# Tuning a minibinder against an HTH luxR-type domain-containing protein

The target is an HTH luxR-type domain-containing protein from Enterobacterales.

Target sequence: MNHVVVLSHCRQTRQAIDLYCKEIFHSTTYPRRLVFIDTRPIKYECDLLTKMIKTDALNLNYHMILIYTRDNEKLLREIPQSMKIDIDSPLAFWKERLFDITADKTQTKNLIALAQQKISVNRLTFRESEIYQHIRQGRSAKSISETLAVNVKTVYSHQYSIVKKLNIPSIIKLYQYAARR

Starting binder sequence: MSELIRRKYEKAYRFFLEEAGDEDQAIDFALFNAEGFVENAYENLPRETAERLYRAFQELYKEVKRERQ

Predicted complex (target, then binder):
């Protein structure tokens, strides 16, 4: 039974990581259960944190490692170096990272606690959630203000708060994000 | 016991299939998850209970292997 699992849509990535783990450990005994999460397709922090929490909720008792590339490394800025690896890193660096993560059982739990804290701190208020549902429907700030009987400036204020809490770059991107949900 | 291990398997299977879209990998992940649940049981539950879960996992494993052939 395989002790390494790669959550990626890219078959080449899954194969490459499997080969790296075989090269690094050399033996039939893996030290820990390893789960790699390919974060390259993920654009927004809220989606990253949700995926990490959902993966942990499966109760795998594993060591979690986030895979990134230069293109999305800013998304993982607050993730400890010990919990992430650039997919293009040389094999020696992969060996160092995997050795570090398997030496400490608490690293994954600490990472999940951080993710849970960030989601909790950024929870939308009731009014923000109402406005978000209208944003999902593609409604303009003016249309929302008329429907909710509030000043359009109040709607903009809530939209900026939602953008900040979800860590999305702009109101335009918020509409694109929400429509895909 | 058999129902519990199957639910863990099914949840992990659906999660991985959504995240990777590869059925064979989803099966492997689901078996990995179910095995981890048994390992946790040995650490946290009476030995007799953990052994019953292990036997249930072995039956699930045999069924999954037959279906893949």
């Amino acid at each position: 039974m395989n002790h390494v699992v790669v959550l990626s849509h890219c078959r080449q990535t899954r194969q490459a990581i499997d080969l790296y783990c075989k090269e690094i450990f050399h033996s039939t005994t893996y030290p820990r259960r390893l789960v790699f999460i390919d974060t390259r397709p993920i654009k927004y922090e809220c989606d990253l944190l949700t995926k990490m929490i959902k993966t942990d909720a499966l109760n795998l008792n594993y060591h979690m490692i986030l895979i990134y590339t230069r293109d999305n490394e800013k998304l993982l800025r607050e993730i400890p170096q010990s919990m992430k690896i650039d997919i293009d890193s040389p094999l020696a660096f992969w060996k160092e990272r995997l050795f570090d993560i398997t030496a400490d059982k608490t690293q994954t739990k600490n990472l999940i606690a951080l993710a849970q804290q960030k989601i909790s701190v950024n929870r939308l208020t009731f009014r923000e959630s109402e406005i978000y549902q209208h944003i999902r429907q593609g409604r303009s700030a003016k249309s929302i203000s008329e429907t909710l009987a509030v000043n359009v400036k109040t709607v903009y204020s809530h939209q900026y708060s939602i953008v900040k809490k979800l860590n999305i770059p702009s109101i335009i991107k918020l509409y694109q994000y929400a429509a895909r949900r | 016991m058999s129902e519990l291990i199957r639910r863990k398997y099914e949840k992990a299977y659906r999660f991985f299939l959504e995240e990777a879209g590869d059925e064979d990998q989803a099966i492997d992940f689901a078996l990995f998850n179910a095995e981890g649940f048994v390992e946790n049981a040995y650490e946290n539950l009476p030995r007799e209970t953990a052994e019953r879960l292990y036997r249930a996992f072995q039956e699930l494993y045999k069924e999954v292997k037959r279906e893949r052939q």

Nothing here is measured in the laboratory; all structures and binding outcomes are computed predictions.

## The target's strands and nearby arginines

Step 1. If the working design, initially the starting binder, acquires the mutations F29N and E35D, which way does binding move?

Prediction: Downward, most likely. Beforehand, binder Phe29 rests against target Val5 and Leu7, and binder Glu35 forms a salt bridge with target Arg33. The variant has no reliable placement. Asparagine may suit the hydrophobic strand poorly, or the shorter aspartate may fall short of the arginine.

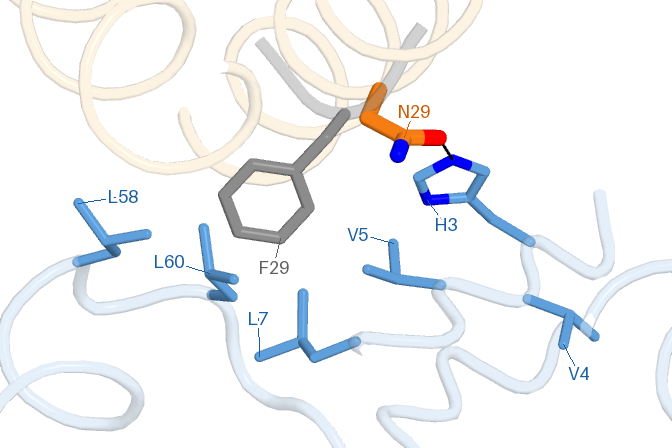
F29N near target Val5 and Leu7, with the old side chain gray, the new one orange and target residues blue. Only one of the repeated predictions is pictured each time, with dashes for its possible hydrogen bonds; the discussion ignores those that don't recur across predictions.

Step 2. What verdict describes the effect of A12S and D22K on binding?

Prediction: Decline. Binder Ala12 has no stable target contact, while Asp22, in a binder loop, pairs with target Arg14. A positive lysine could turn that attraction into repulsion, though the variant's contacts are uncertain.

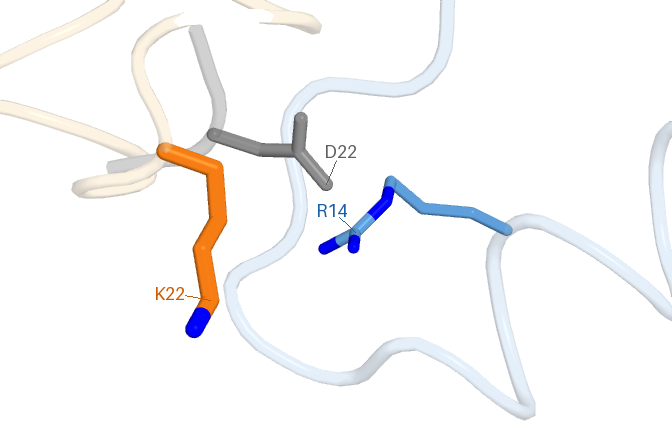
D22K beside target Arg14.

Step 3. Do D24E, Q25E and F32M improve binding?

Prediction: No; it is about the same. On the binder's second helix, Glu25 gains a salt bridge to target Arg14, and position 24 stays out of contact. Replacing binder Phe32 loses packing against target His3 and Val35 and a backbone hydrogen bond to Arg33. Gains and losses may cancel, and the working design stays unchanged.

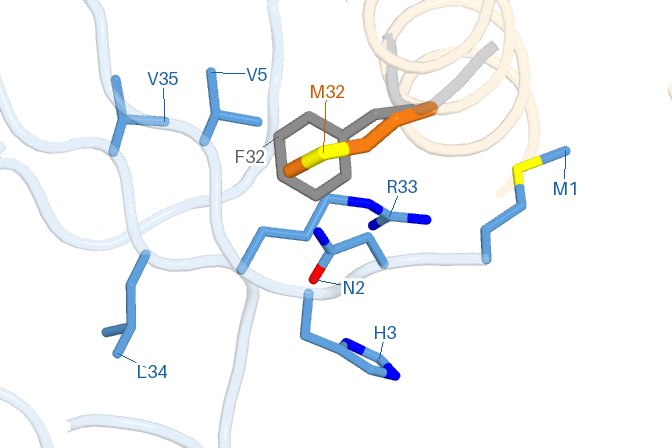
F32M among target His3, Val5, Arg33 and Val35.

## Along the binder's first helix

Step 4. Suppose the working design takes on F16K and A20N: where does binding go?

Prediction: Probably down. Binder Phe16 covers target Val5, Val6 and Leu7, and binder Ala20 grazes target Ser8 and His9. The variant cannot be positioned with confidence. A charge beside the hydrophobic strand could be costly, as could crowding by asparagine.

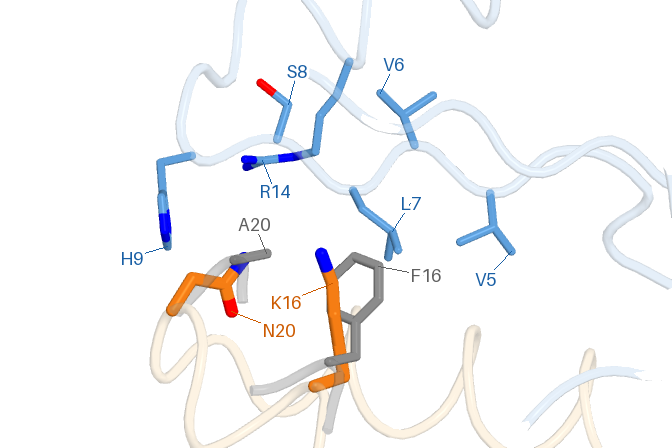
F16K and A20N near target Val5, Leu7, Ser8 and His9.

Step 5. What do A12L and E43R mean for binding?

Prediction: Decline. Binder Ala12 makes no lasting contact, and binder Glu43 only brushes target Asn61. With the variant's position unresolved, the contacts do not explain the loss.

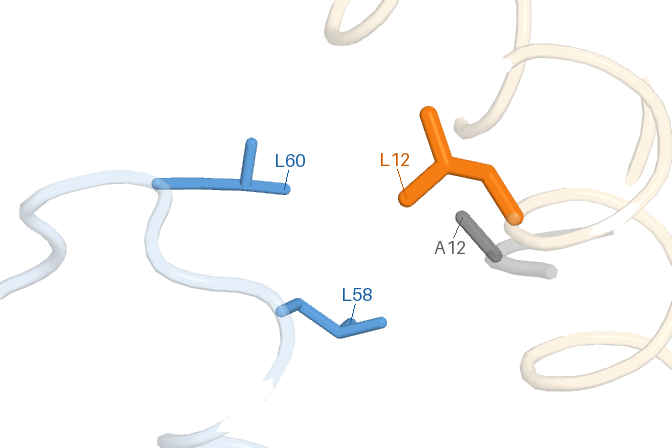
A12L near target Leu58 and Leu60.

Step 6. Is the variant with F16P and R52K an improvement in binding?

Prediction: Yes, and it becomes the working design. Binder Pro16 only skims target Leu7, where phenylalanine lay along the strand. The binder shifts: its Gln25 gains packing with target Leu7 and a hydrogen bond to the Ser8 backbone, while its Phe15 leaves Leu7 and its Glu19 loses a backbone hydrogen bond to target His9. Removing bulk may allow a better fit. Binder position 52 lies outside the interface, but its contribution cannot be separated.

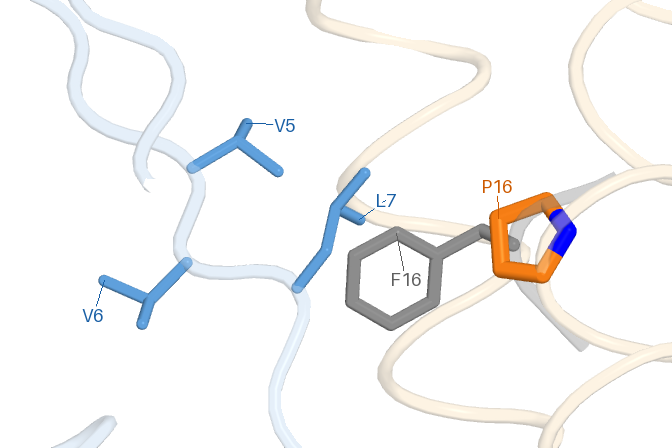
F16P beside target Val5, Val6 and Leu7.

Step 7. With F15H, Q25L and N33L added, which direction does binding take?

Prediction: Downward, most likely. Binder Phe15 leans on target Lys54, Thr55 and Leu58, while binder Gln25 and Asn33 hydrogen-bond to the target backbone at Ser8 and Leu58. Leucine side chains cannot make those bonds, and histidine is more polar than phenylalanine. Either could matter, but no dependable bound arrangement emerges.

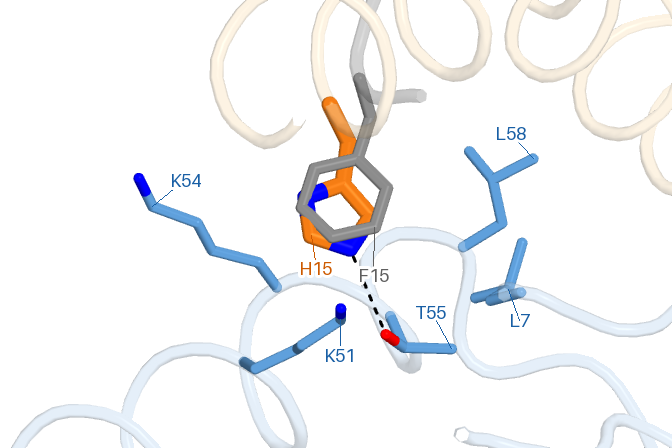
F15H near target Lys54, Thr55 and Leu58.

## Around the binder's second helix

Step 8. Which word sums up binding after K8L, A12K and E35D?

Prediction: Decline, and a large one. In the working design, Lys8 has no persistent contact, Ala12 grazes target Leu58, and Glu35 lies against target Met1. A long, charged residue at 12 might crowd the leucine, but the variant's placement is uncertain and these modest contacts leave the size of the drop unexplained.

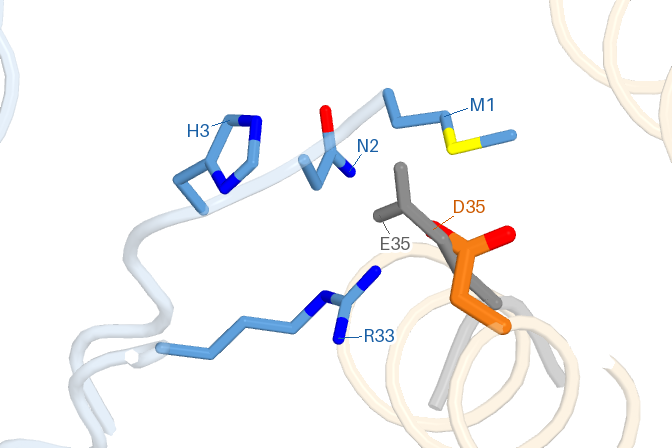
E35D near target Met1 and Arg33.

Step 9. Does pairing Q25E with N40W improve binding?

Prediction: No, a large regression, with no trustworthy bound structure. Binder Gln25 hydrogen-bonds to the backbone of target Ser8, and binder Asn40 touches target Leu60. Glutamate lacks glutamine's hydrogen-bond donor and tryptophan may be too bulky, so either could contribute.

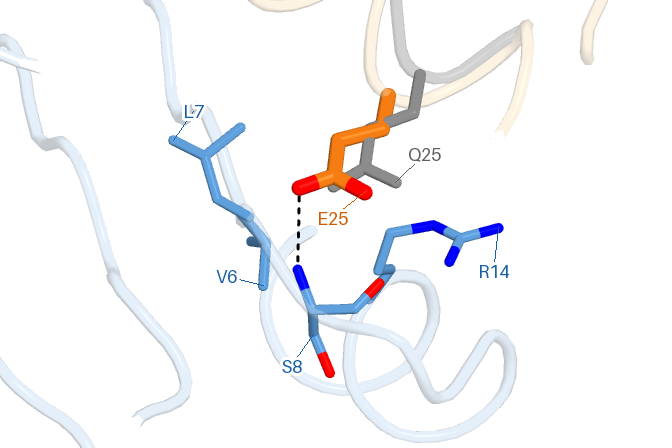
Q25E near target Leu7, Ser8 and Arg14.

Step 10. If the working design acquires K11I, D22Q and F32Y, how does binding move?

Prediction: Sharply downward, most likely. Binder Phe32 nestles among target residues including Val5, Leu34, Val35 and Tyr62, where an added hydroxyl may fit badly. Neutral glutamine cannot keep binder Asp22's salt bridge to target Arg14. Binder Lys11 only brushes target Leu58, and the variant's own contacts remain unresolved.

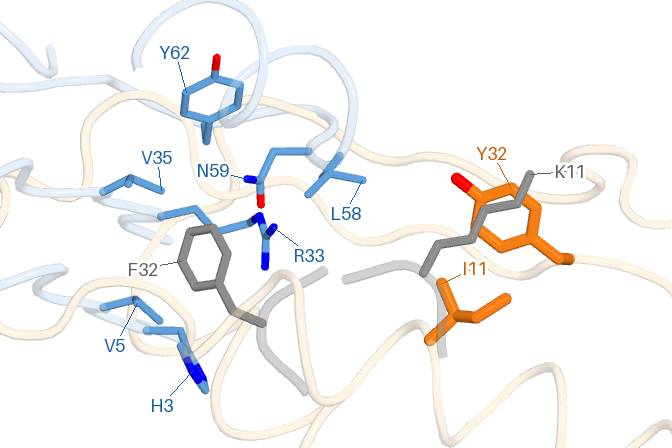
F32Y and K11I, with the variant overlaid on the earlier design's pose, near target Val5, Val35, Leu58 and Tyr62.

Step 11. What is the binding consequence of Q25E with F32M?

Prediction: Decline, a steep one. The variant finds no convincing position. Binder Gln25's bond to the target Ser8 backbone and binder Phe32's broad packing are both at risk. These mutations are tolerated alongside D24E in step 3, which suggests that their effect depends on the surrounding sequence.

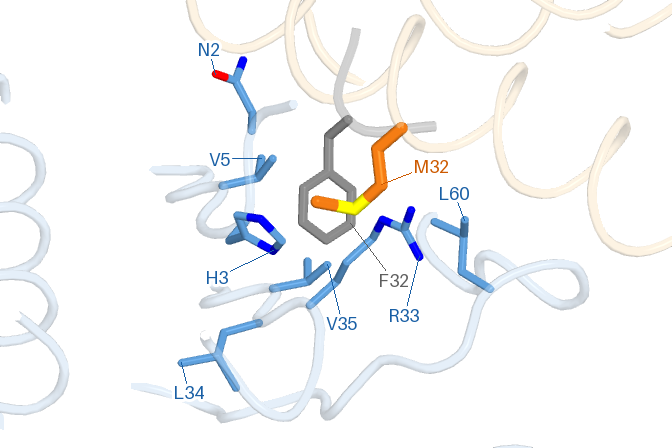
F32M near target Val5, Arg33, Val35 and Leu60.

Step 12. Does the variant carrying F32M and Y54K bind better?

Prediction: No, a regression. Binder Met32 still meets target Val5, Arg33 and Val35, but lacks the ring's contacts with His3, Leu34, Asn59 and Tyr62, and the backbone bond to Arg33 disappears. This may outweigh hydrogen bonds gained elsewhere. Binder position 54 stays out of contact, though it could affect the fold.

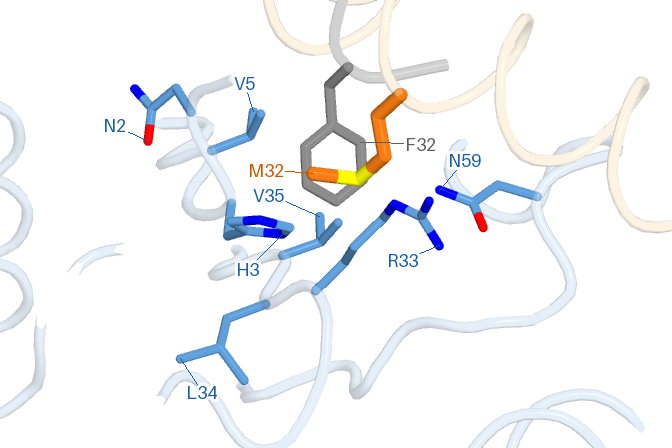
F32M near target His3, Val5, Arg33 and Asn59.

Step 13. Given P16G, Q25E and F32M together, which way does binding go?

Prediction: Strongly upward, most likely, and all three enter the working design. Binder Glu25 lies against target Val5, Val6 and Arg14 and hydrogen-bonds to the Val6 backbone, despite the like charge of target Asp18 nearby. Binder Met32 covers target His3, Val5 and Arg33. Binder Glu18 and Ala20 gain backbone hydrogen bonds to target His9 and Arg14, respectively.

Only P16G distinguishes this variant from step 11, so it makes the difference in this combination. Yet glycine, like proline, hardly reaches target Leu7. Its benefit is probably indirect: removing the rigid ring may let the neighbouring backbone settle against the target.

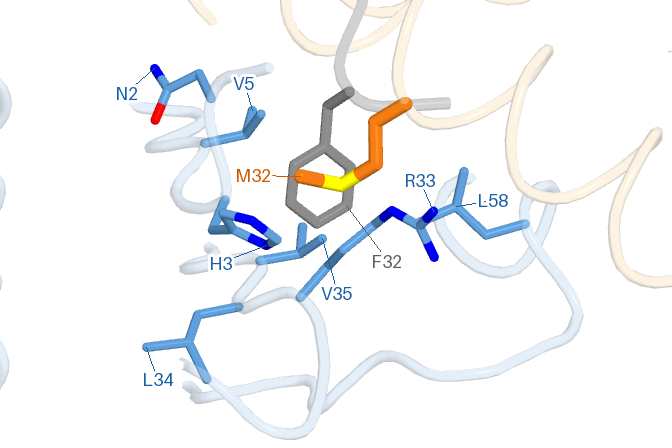
F32M near target His3, Val5, Arg33 and Leu58.

## Facing the target's helices

Step 14. What verdict captures the effect of F15Q, E19S and D22Q on binding?

Prediction: Decline, by a wide margin. Binder Gln15 trades packing against target Lys54 and Thr55 for a hydrogen bond to the Lys54 backbone. Binder Ser19 and Gln22 still reach target Lys51 and Arg14, but both salt bridges vanish. Neutral polar contacts seem a poor substitute for ring packing and charge pairing.

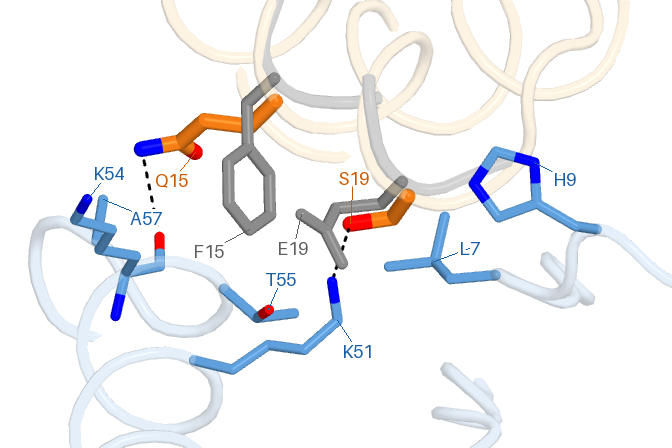
E19S and F15Q near target His9, Lys51, Lys54 and Thr55.

Step 15. Do F15Y, E25L and E35I make for better binding?

Prediction: No, a regression. Binder Tyr15 adds hydrogen bonds to target Thr55 and the Lys51 backbone. However, binder Leu25 loses the bond to the target Val6 backbone, and binder Ile35 loses the salt bridge to target Arg33. Both retain packing, which hints that the glutamates offer more than bulk.

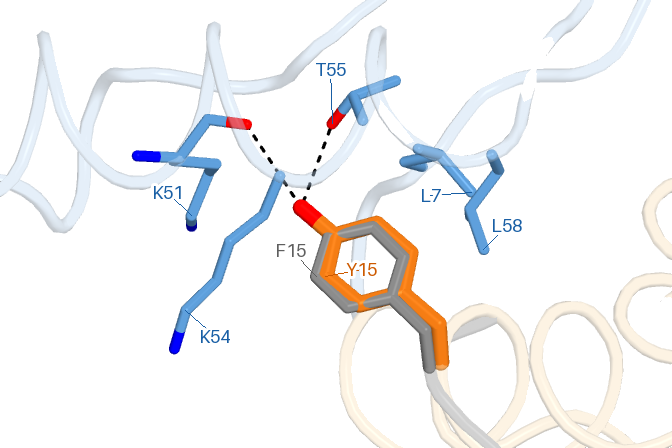
F15Y near target Lys51, Lys54, Thr55 and Leu58.

Step 16. If F15L, E25K and G36D are introduced, where does binding head?

Prediction: Far downward, most likely. Binder Lys25 and Asp36 form salt bridges with target Asp18 and Arg33. Meanwhile, binder position 25 lets go of target Val5 and Val6, and binder positions 15 and 29 lose target Thr55. The new charge pairs apparently cannot repay the lost packing and backbone bond.

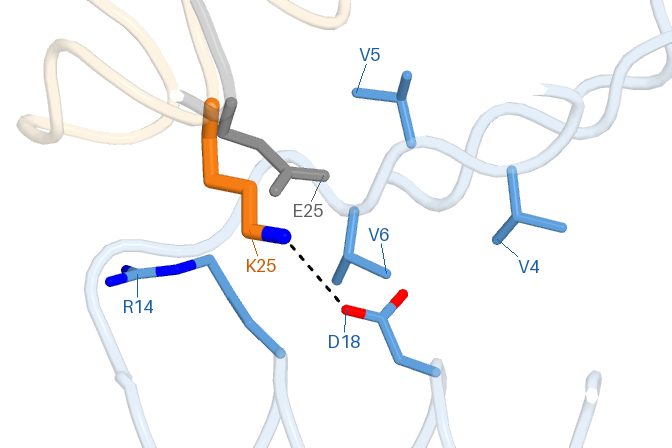
E25K near target Val5, Val6, Arg14 and Asp18.

Step 17. Which word describes binding after D22E, E25Y and N40I?

Prediction: Decline, a large one. In the working design, Asp22 pairs with target Arg14, Glu25 bonds to the target Val6 backbone, and Asn40 touches target Leu60. A longer acid and a bulky ring might disturb the fit around Arg14, but the variant's placement is too uncertain to tell.

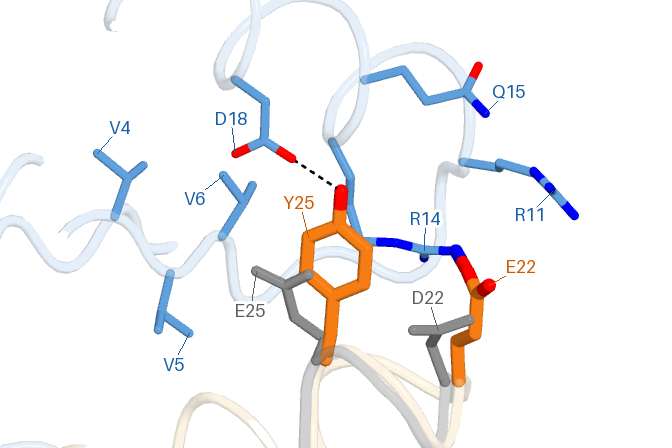
E25Y and D22E near target Val6, Arg14 and Asp18.

## What the target wants from a binder

The best design overall comes from step 13. It carries F16G, Q25E, F32M and R52K relative to the start, and is predicted to bind far better.

Final binder sequence: MSELIRRKYEKAYRFGLEEAGDEDEAIDFALMNAEGFVENAYENLPRETAEKLYRAFQELYKEVKRERQ

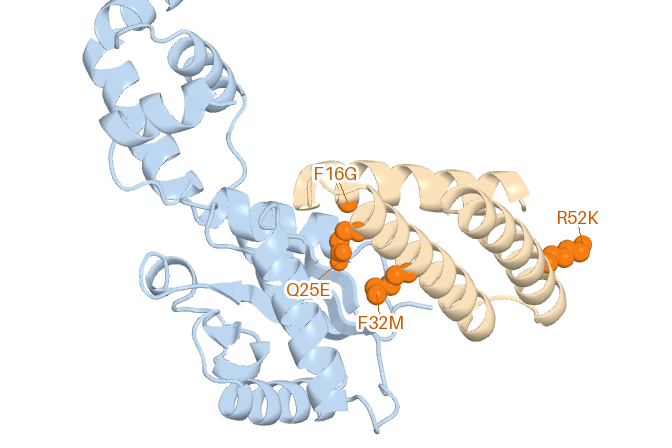
The whole final complex, with the target pale blue, the binder pale orange and side chains that differ from the start as orange spheres.

The predictions favor hydrophobic packing bordered by acidic residues, although mutations made in groups leave most individual preferences as inferences. Binder Phe29 covers target Val5 and Leu7, binder Met32 meets target His3, Val5 and Arg33, and binder Phe15 rests on target Lys54 and Thr55. Around them, the binder's acids pair with the target's positive charges: Glu19 with Lys51, Asp22 with Arg14, and Glu35 and Glu39 with Arg33.

They also favor glycine at binder position 16 together with Met32 and a Glu25 that hydrogen-bonds to the target backbone. They weigh against proline at 16 in that combination, and against variants that remove those acids, enlarge binder Ala12 or Asn40, put polar residues in place of binder Phe15 or Phe29, or gain a salt bridge at the cost of contact with the target's strand.